# Nanobody substitutions at the surface of TsaE

The target is TsaE, a tRNA threonylcarbamoyladenosine biosynthesis protein from Actinomycetota. The site consists mostly of loops and mixes hydrophobic and aromatic residues (L36, F62, Y80, W107) with charged ones (R58, D78, R81).

Target sequence: MILRETGVDLERLEEIGRRLAQVLRPGDVVLLFGPLGAGKTTLIRVVARALGVTDTVRSPSFTIANIYSGAVTVNHLDLYRLEGIEAEDALALEEYLTADAVVLIEWPEAGRDRLEEPTFEIHLEHESLQTRSVRVEAGSEAGAARWAAADPGEGGL

Starting nanobody (VHH): EVQLVESGGGLVQPGGSLTLSCAASGSFFSINAMAWYRQAPGKKRELVAEILSDGFTDYMDSVKGRFTISRDNAKNSVYLQMNSLRAEDTAVYYCAADTYDPRLGRGFHWGQGTLVTVSS

Computed backbone of the complex, before any changes:
Amino acid sequence: MILRETGVDLERLEEIGRRLAQVLRPGDVVLLFGPLGAGKTTLIRVVARALGVTDTVRSPSFTIANIYSGAVTVNHLDLYRLEGIEAEDALALEEYLTADAVVLIEWPEAGRDRLEEPTFEIHLEHESLQTRSVRVEAGSEAGAARWAAADPGEGGL
Amino acid sequence: EVQLVESGGGLVQPGGSLTLSCAASGSFFSINAMAWYRQAPGKKRELVAEILSDGFTDYMDSVKGRFTISRDNAKNSVYLQMNSLRAEDTAVYYCAADTYDPRLGRGFHWGQGTLVTVSS
């Protein structure tokens, strides 16, 4: 676990998103967990903007993916509607997970078995109308090191 | 439990117009998105249009410029204005909702469908 914060308001969530964007590289996969309204799409919007996306960022509710063009390609997925990963669905999902894109996935649970170790996991939980708790986990030592270098403050591990 | 009730289907001549309505009721905290699907006999169900809670809309290519989706968040309702109707628009139209409740979680719900027939 490379970050655990409580009392996270919108401004702090945006700071976390900008730090995440600094450490992301093409081919990285980020999984975002949490209930509706916990800030997953807000965090994705901040990350995408920091990566140079100018398109409007929205959760893909009835589609599986939105693709944004920035300094790098950003693939924004929502896997909630998957009824499990079938072979045909796995091939479609895999097309978004490869190549030169940063991949940001909301509601990853239905597709978790087809996802290799992500670069980062983000866990958001409600606290109040204005705050949430945030956990960030790195999928590797390299990811953890990149995170620490971007914000080497006292919260670094 | 969440219920979706469609209305407004019927028989219409090619080039005509119809407005479909759907109201959601039941146990939900919020409605993330609403959509219209359609299914012609012997075909799989296909997404026609969707509308998100912030007003974003998207459409299948064959209906762009002819169909307009809208929603009334206060009434938990979605509408589909269908103009310049064609024979290939003949199908059963289904309302769908992507809902959230803190206790029940996220859910997808379907209406019973309303038949649209485009025939001269």

Numbering is sequential along each chain and follows no antibody scheme. All structures and binding effects described here are computed predictions, with no experiment behind them. Each variant is made from and compared with the current lead, initially the starting design.

## R106H

R106H scores below the starting design. In CDR3, binder R106 forms a salt bridge with target D78, makes a backbone hydrogen bond to target Y80 and lies against Y80 and W107. Histidine is shorter and mostly neutral, which may explain why the variant cannot be placed reliably.

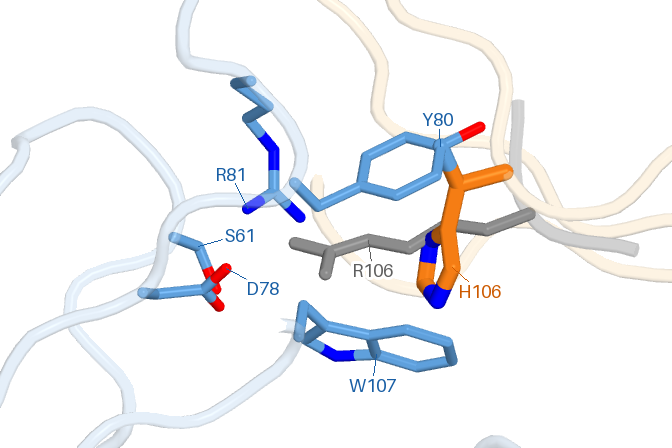
R106H near target S61, D78, Y80, R81 and W107, with the old side chain gray, the new one orange and target residues blue. The close-ups each come from a single predicted structure, whose polar contacts are dashed; some don't hold up in repeat predictions, and the text doesn't count them.

## R106K and G107S

R106K with G107S also scores below the starting design, and its binding mode is uncertain. Lysine keeps the charge but lacks arginine's flat guanidinium group, which suits both target D78 and the nearby aromatic rings. Serine could also constrain CDR3 where glycine grazes target Y80, so either substitution may be responsible.

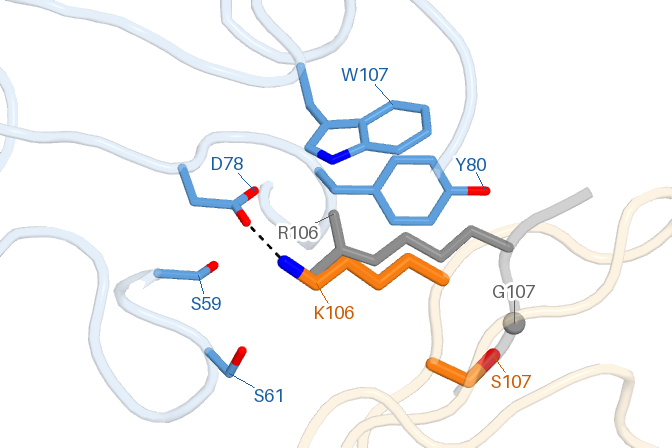
R106K and G107S with target S59, S61, D78, Y80 and W107.

## M34F and L104D

Together, M34F and L104D score above the starting design and give the new lead. CDR1 residue 34 only brushes target F62 before and after, and CDR3 residue 104 has no lasting contact in either form. Elsewhere, binder D98 gains a hydrogen bond to target S61, while binder N32 and Y100 lose packing against target L36 and P35, respectively. The benefit appears indirect and cannot be assigned to either substitution.

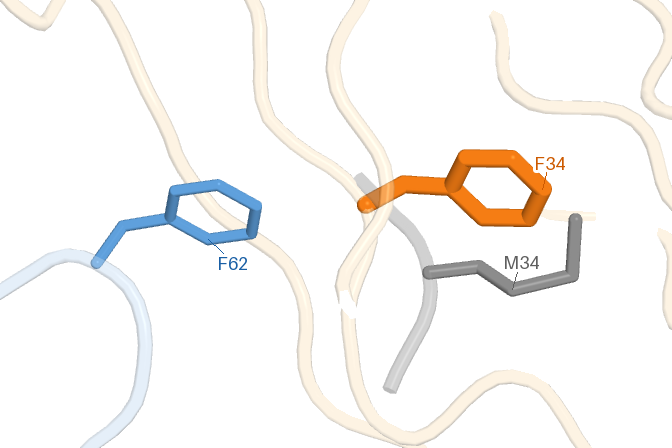
M34F beside target F62.

## N32V

N32V scores far below the current lead. The CDR1 asparagine makes only glancing contact with target L36, yet valine leaves no dependable model of the complex. That contact does not explain the loss, though a β-branched residue might distort the loop.

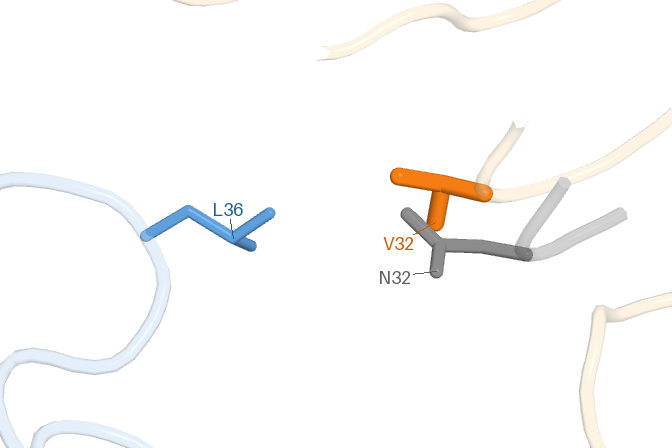
N32V beside target L36.

## A35R and D98G

The A35R and D98G pair scores far below the lead. Binder A35 (CDR1) and D98 (CDR3) both rest against target F62, and D98 hydrogen-bonds to target S61. The variant has no reliable placement, perhaps because arginine crowds the target's ring, glycine removes a polar anchor, or both.

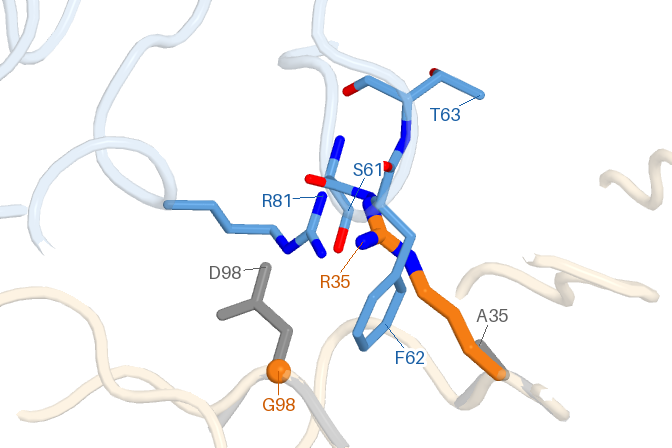
A35R and D98G laid onto the earlier design's pose, with target S61, F62, T63 and R81.

## F34I, E50D and F108Y

The variant combining F34I, E50D and F108Y scores below the lead. In CDR2, E50 hydrogen-bonds to target T63 and the backbone of target F62; the shorter aspartate keeps only the packing against F62. In CDR3, Y108 trades packing against target S61 for a hydrogen bond to its backbone, while residue 34 stays peripheral. The lost E50 bonds are a plausible cause, but are not tested separately.

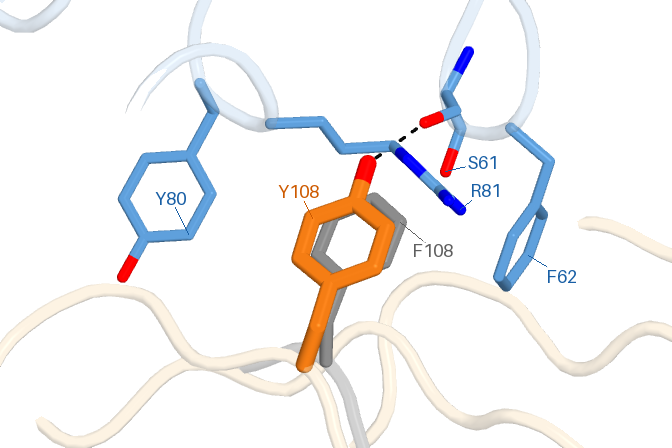
F108Y among target S61, F62, Y80 and R81.

## F108H

F108H alone scores below the lead. The binder's phenylalanine lies against target S61, F62, Y80 and R81, and histidine retains all but S61. Its smaller, more polar ring probably fills this space less well in the current lead.

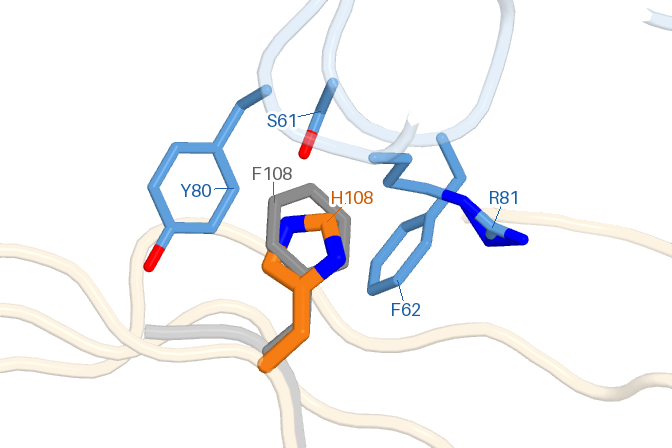
F108H among target S61, F62, Y80 and R81.

## Y100F and F108V

With Y100F and F108V, the design scores below the lead. CDR3 residue 100 still meets target L36 without its hydroxyl. Binder V108 reaches target F62 and Y80 but no longer S61 or R81, suggesting that valine is too small, although Y100F may contribute.

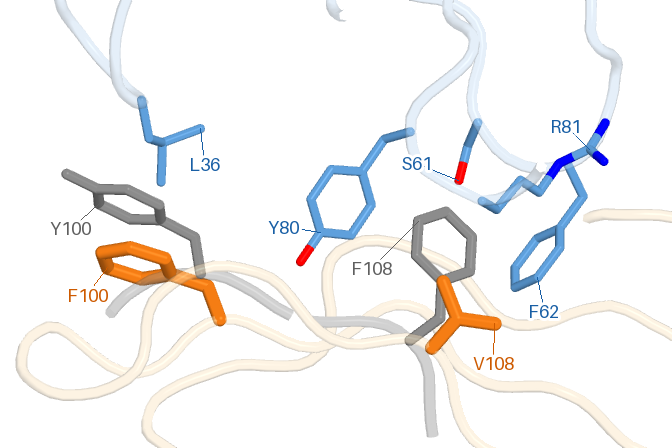
F108V and Y100F with target L36, S61, F62, Y80 and R81.

## L52Y

L52Y scores above the lead and is carried forward. The CDR2 leucine lies against target R58; tyrosine keeps that contact, extends to target S61 and hydrogen-bonds to its backbone. Binder D98 shifts its packing from target F62 to S61, while binder A96 loses its packing against F62 and binder E50 its bond to the F62 backbone. The longer reach and polar tip of tyrosine apparently outweigh these losses.

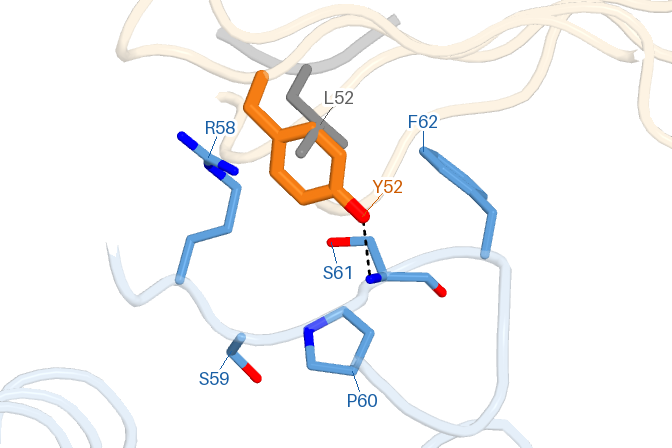
L52Y along target R58, S59, P60, S61 and F62.

## F34Y and F56I

F34Y plus F56I scores far below the new lead. Binder residue 34 remains marginal, and I56 in CDR2 still touches target R58, but the salt bridge from binder D54 to that arginine disappears. The F56 ring may hold the arginine in position, though an effect of F34Y cannot be excluded.

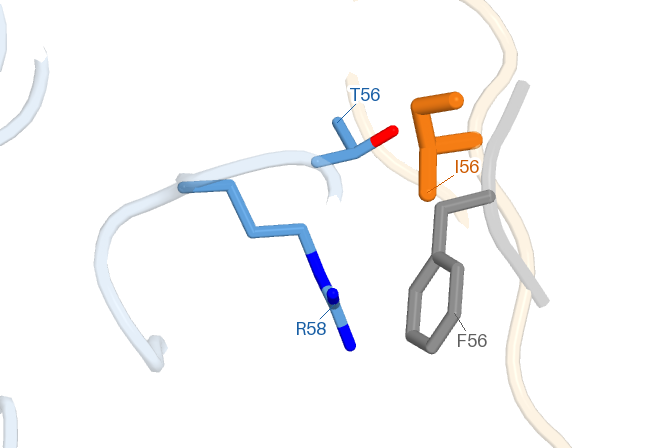
F56I near target T56 and R58.

## D54T

On its own, D54T scores far below the lead. The CDR2 aspartate pairs with target R58, whereas neutral threonine finds no stable partner. New contacts from binder Y37 and D98 to target F62 do not compensate, which points to the salt bridge as a major contributor to predicted binding.

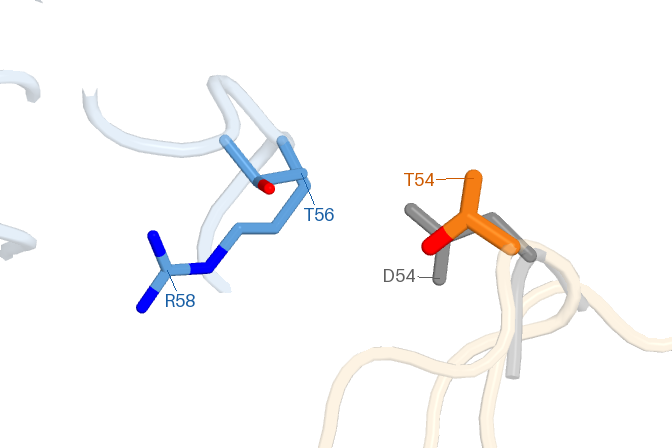
D54T near target T56 and R58.

## F56Y, R103E and G107Q

The combination of F56Y, R103E and G107Q scores below the lead. Binder residue 56 still lies against target R58, and in CDR3, residue 103 remains unengaged and residue 107 still skims target Y80. These unchanged contacts do not explain the decline.

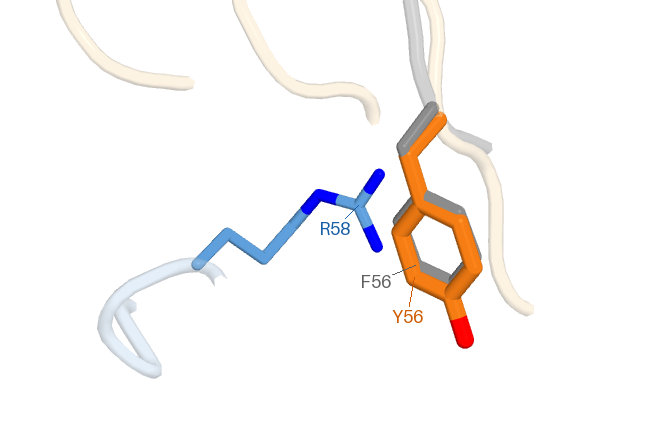
F56Y beside target R58.

## Y52R, D54K and R106V

Y52R, D54K and R106V together score far below the lead, with no trustworthy binding arrangement. The binder loses the side chains that form salt bridges with target R58 and D78, along with the tyrosine bonded to target S61. The added positive charges may also repel target R58.

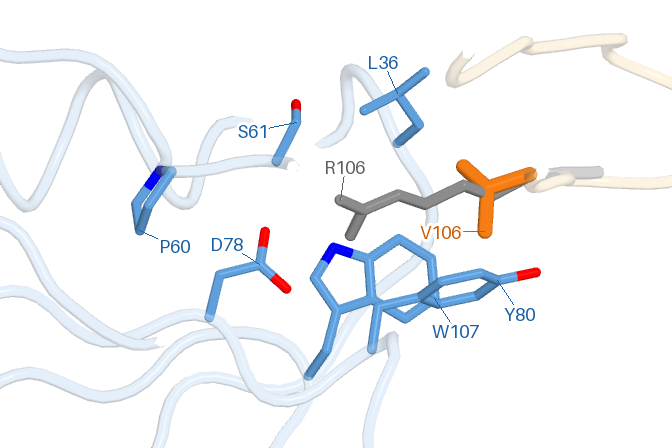
R106V laid onto the earlier design's pose, with target L36, P60, S61, D78, Y80 and W107.

## F108H in the Y52 background

F108H now scores about level with the lead, which keeps F108. Here phenylalanine contacts target F62 and R81, whereas histidine contacts target Y80 and R81 and hydrogen-bonds to the S61 backbone. That bond, absent from the earlier F108H variant, may offset the smaller ring. The cost of a substitution can thus depend on the rest of the binder.

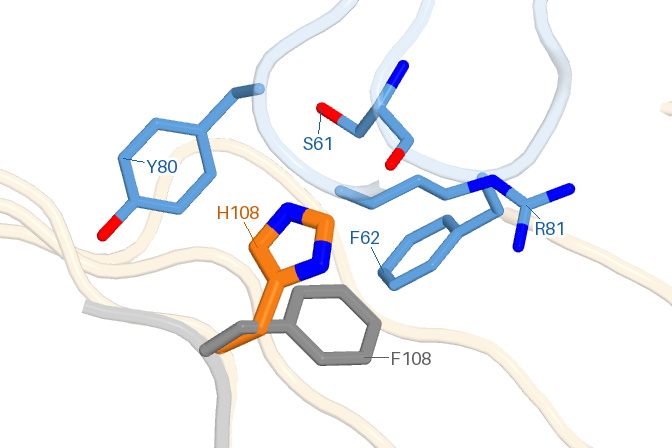
F108H with target S61, F62, Y80 and R81.

## A35L and R106G

A35L with R106G scores far below the lead and yields no credible complex. Leucine may crowd target F62 where alanine fits, while glycine removes the side chain that engages target D78, Y80 and W107. The two effects cannot be separated.

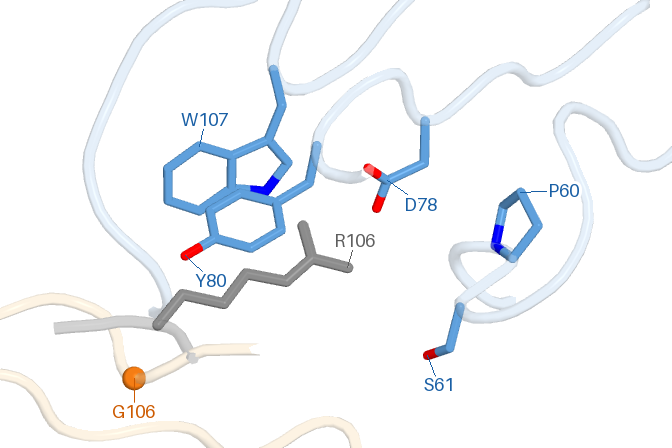
R106G laid onto the earlier design's pose, with target P60, S61, D78, Y80 and W107.

## F34I and D58N

The F34I and D58N variant scores above the lead and replaces it. Binder residue 34 still only grazes target F62, and CDR2 residue 58, previously unengaged, now lightly touches target T63. Binder E50 gains hydrogen bonds to target T63 and the F62 backbone, and binder A96 meets F62 again. Removing a nearby negative charge might help E50 settle, but neither substitution is isolated.

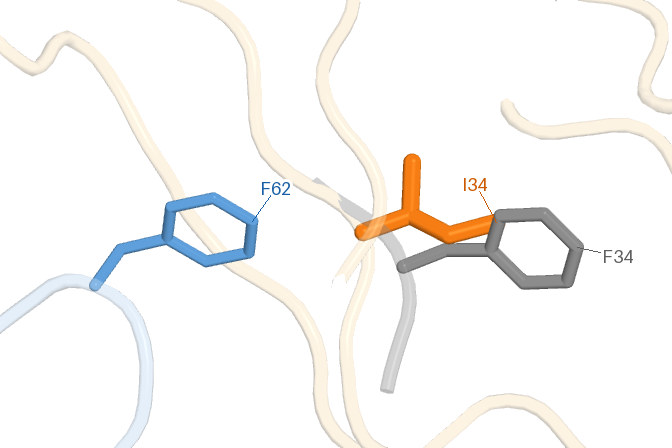
F34I beside target F62.

## F108W

F108W scores far below the current lead. The binder's phenylalanine sits among target F62, Y80 and R81, and with tryptophan no reliable pose emerges. The fused rings are probably too bulky for this space.

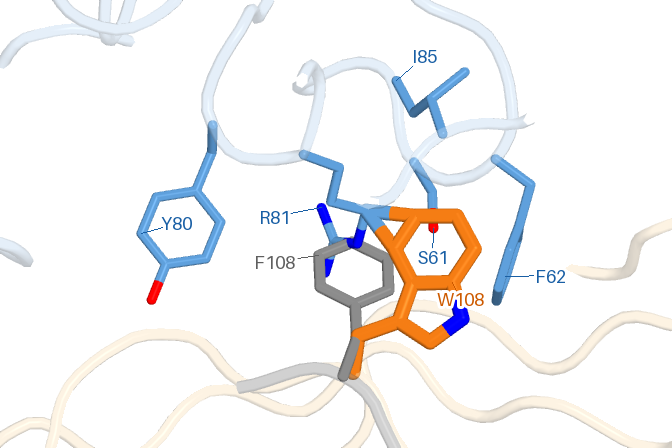
F108W among target S61, F62, Y80, R81 and I85.

## I34F, N58R and D101G

I34F, N58R and D101G together score above the lead, and all are kept. Where asparagine only brushes target T63, binder R58 lies against it and hydrogen-bonds to target T63 and N66. Binder F108 also regains contact with target S61. Binder residues 34 and 101 (CDR3) stay at the fringes of target F62 and L36, respectively, so arginine's reach is the likeliest explanation, although it is not tested alone.

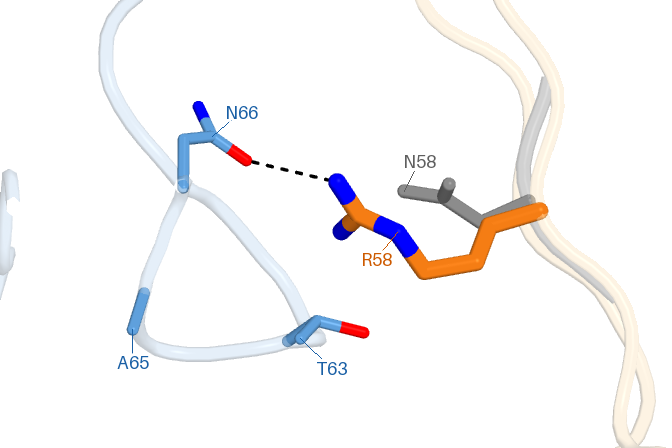
N58R near target T63, A65 and N66.

## The final design: M34F, L52Y, D58R, D101G and L104D

This last lead is the best overall. It scores far above the starting design, and its interface is predicted with confidence.

Final sequence: EVQLVESGGGLVQPGGSLTLSCAASGSFFSINAFAWYRQAPGKKRELVAEIYSDGFTRYMDSVKGRFTISRDNAKNSVYLQMNSLRAEDTAVYYCAADTYGPRDGRGFHWGQGTLVTVSS

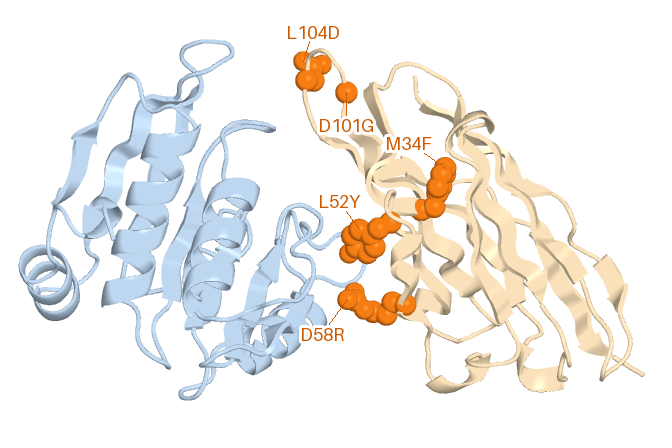
The final complex, with the target pale blue, the binder pale orange and side chains that differ from the start as orange spheres.

## What TsaE wants from a binder

The predictions favor a close-fitting pocket around target F62, lined by binder A33, A35, Y37, L47, A96 and F108. Position 35 is probably best kept small, although larger residues appear only alongside other substitutions. Phenylalanine suits position 108, with histidine matching it in just one background.

Complementary charges flank this pocket. Binder D54 pairs with target R58, supported by the rings of Y52 and F56, and binder R106 pairs with target D78. The models also favor polar side chains that reach the target's S61–N66 stretch: glutamate at binder position 50, tyrosine at 52, arginine at 58 and aspartate at 98.

The predictions argue most directly against valine at binder position 32, tryptophan at 108, loss of the acid at 54 and replacement of R106. Combined substitutions further suggest avoiding a shorter acid at 50 or removal of the ring at 56.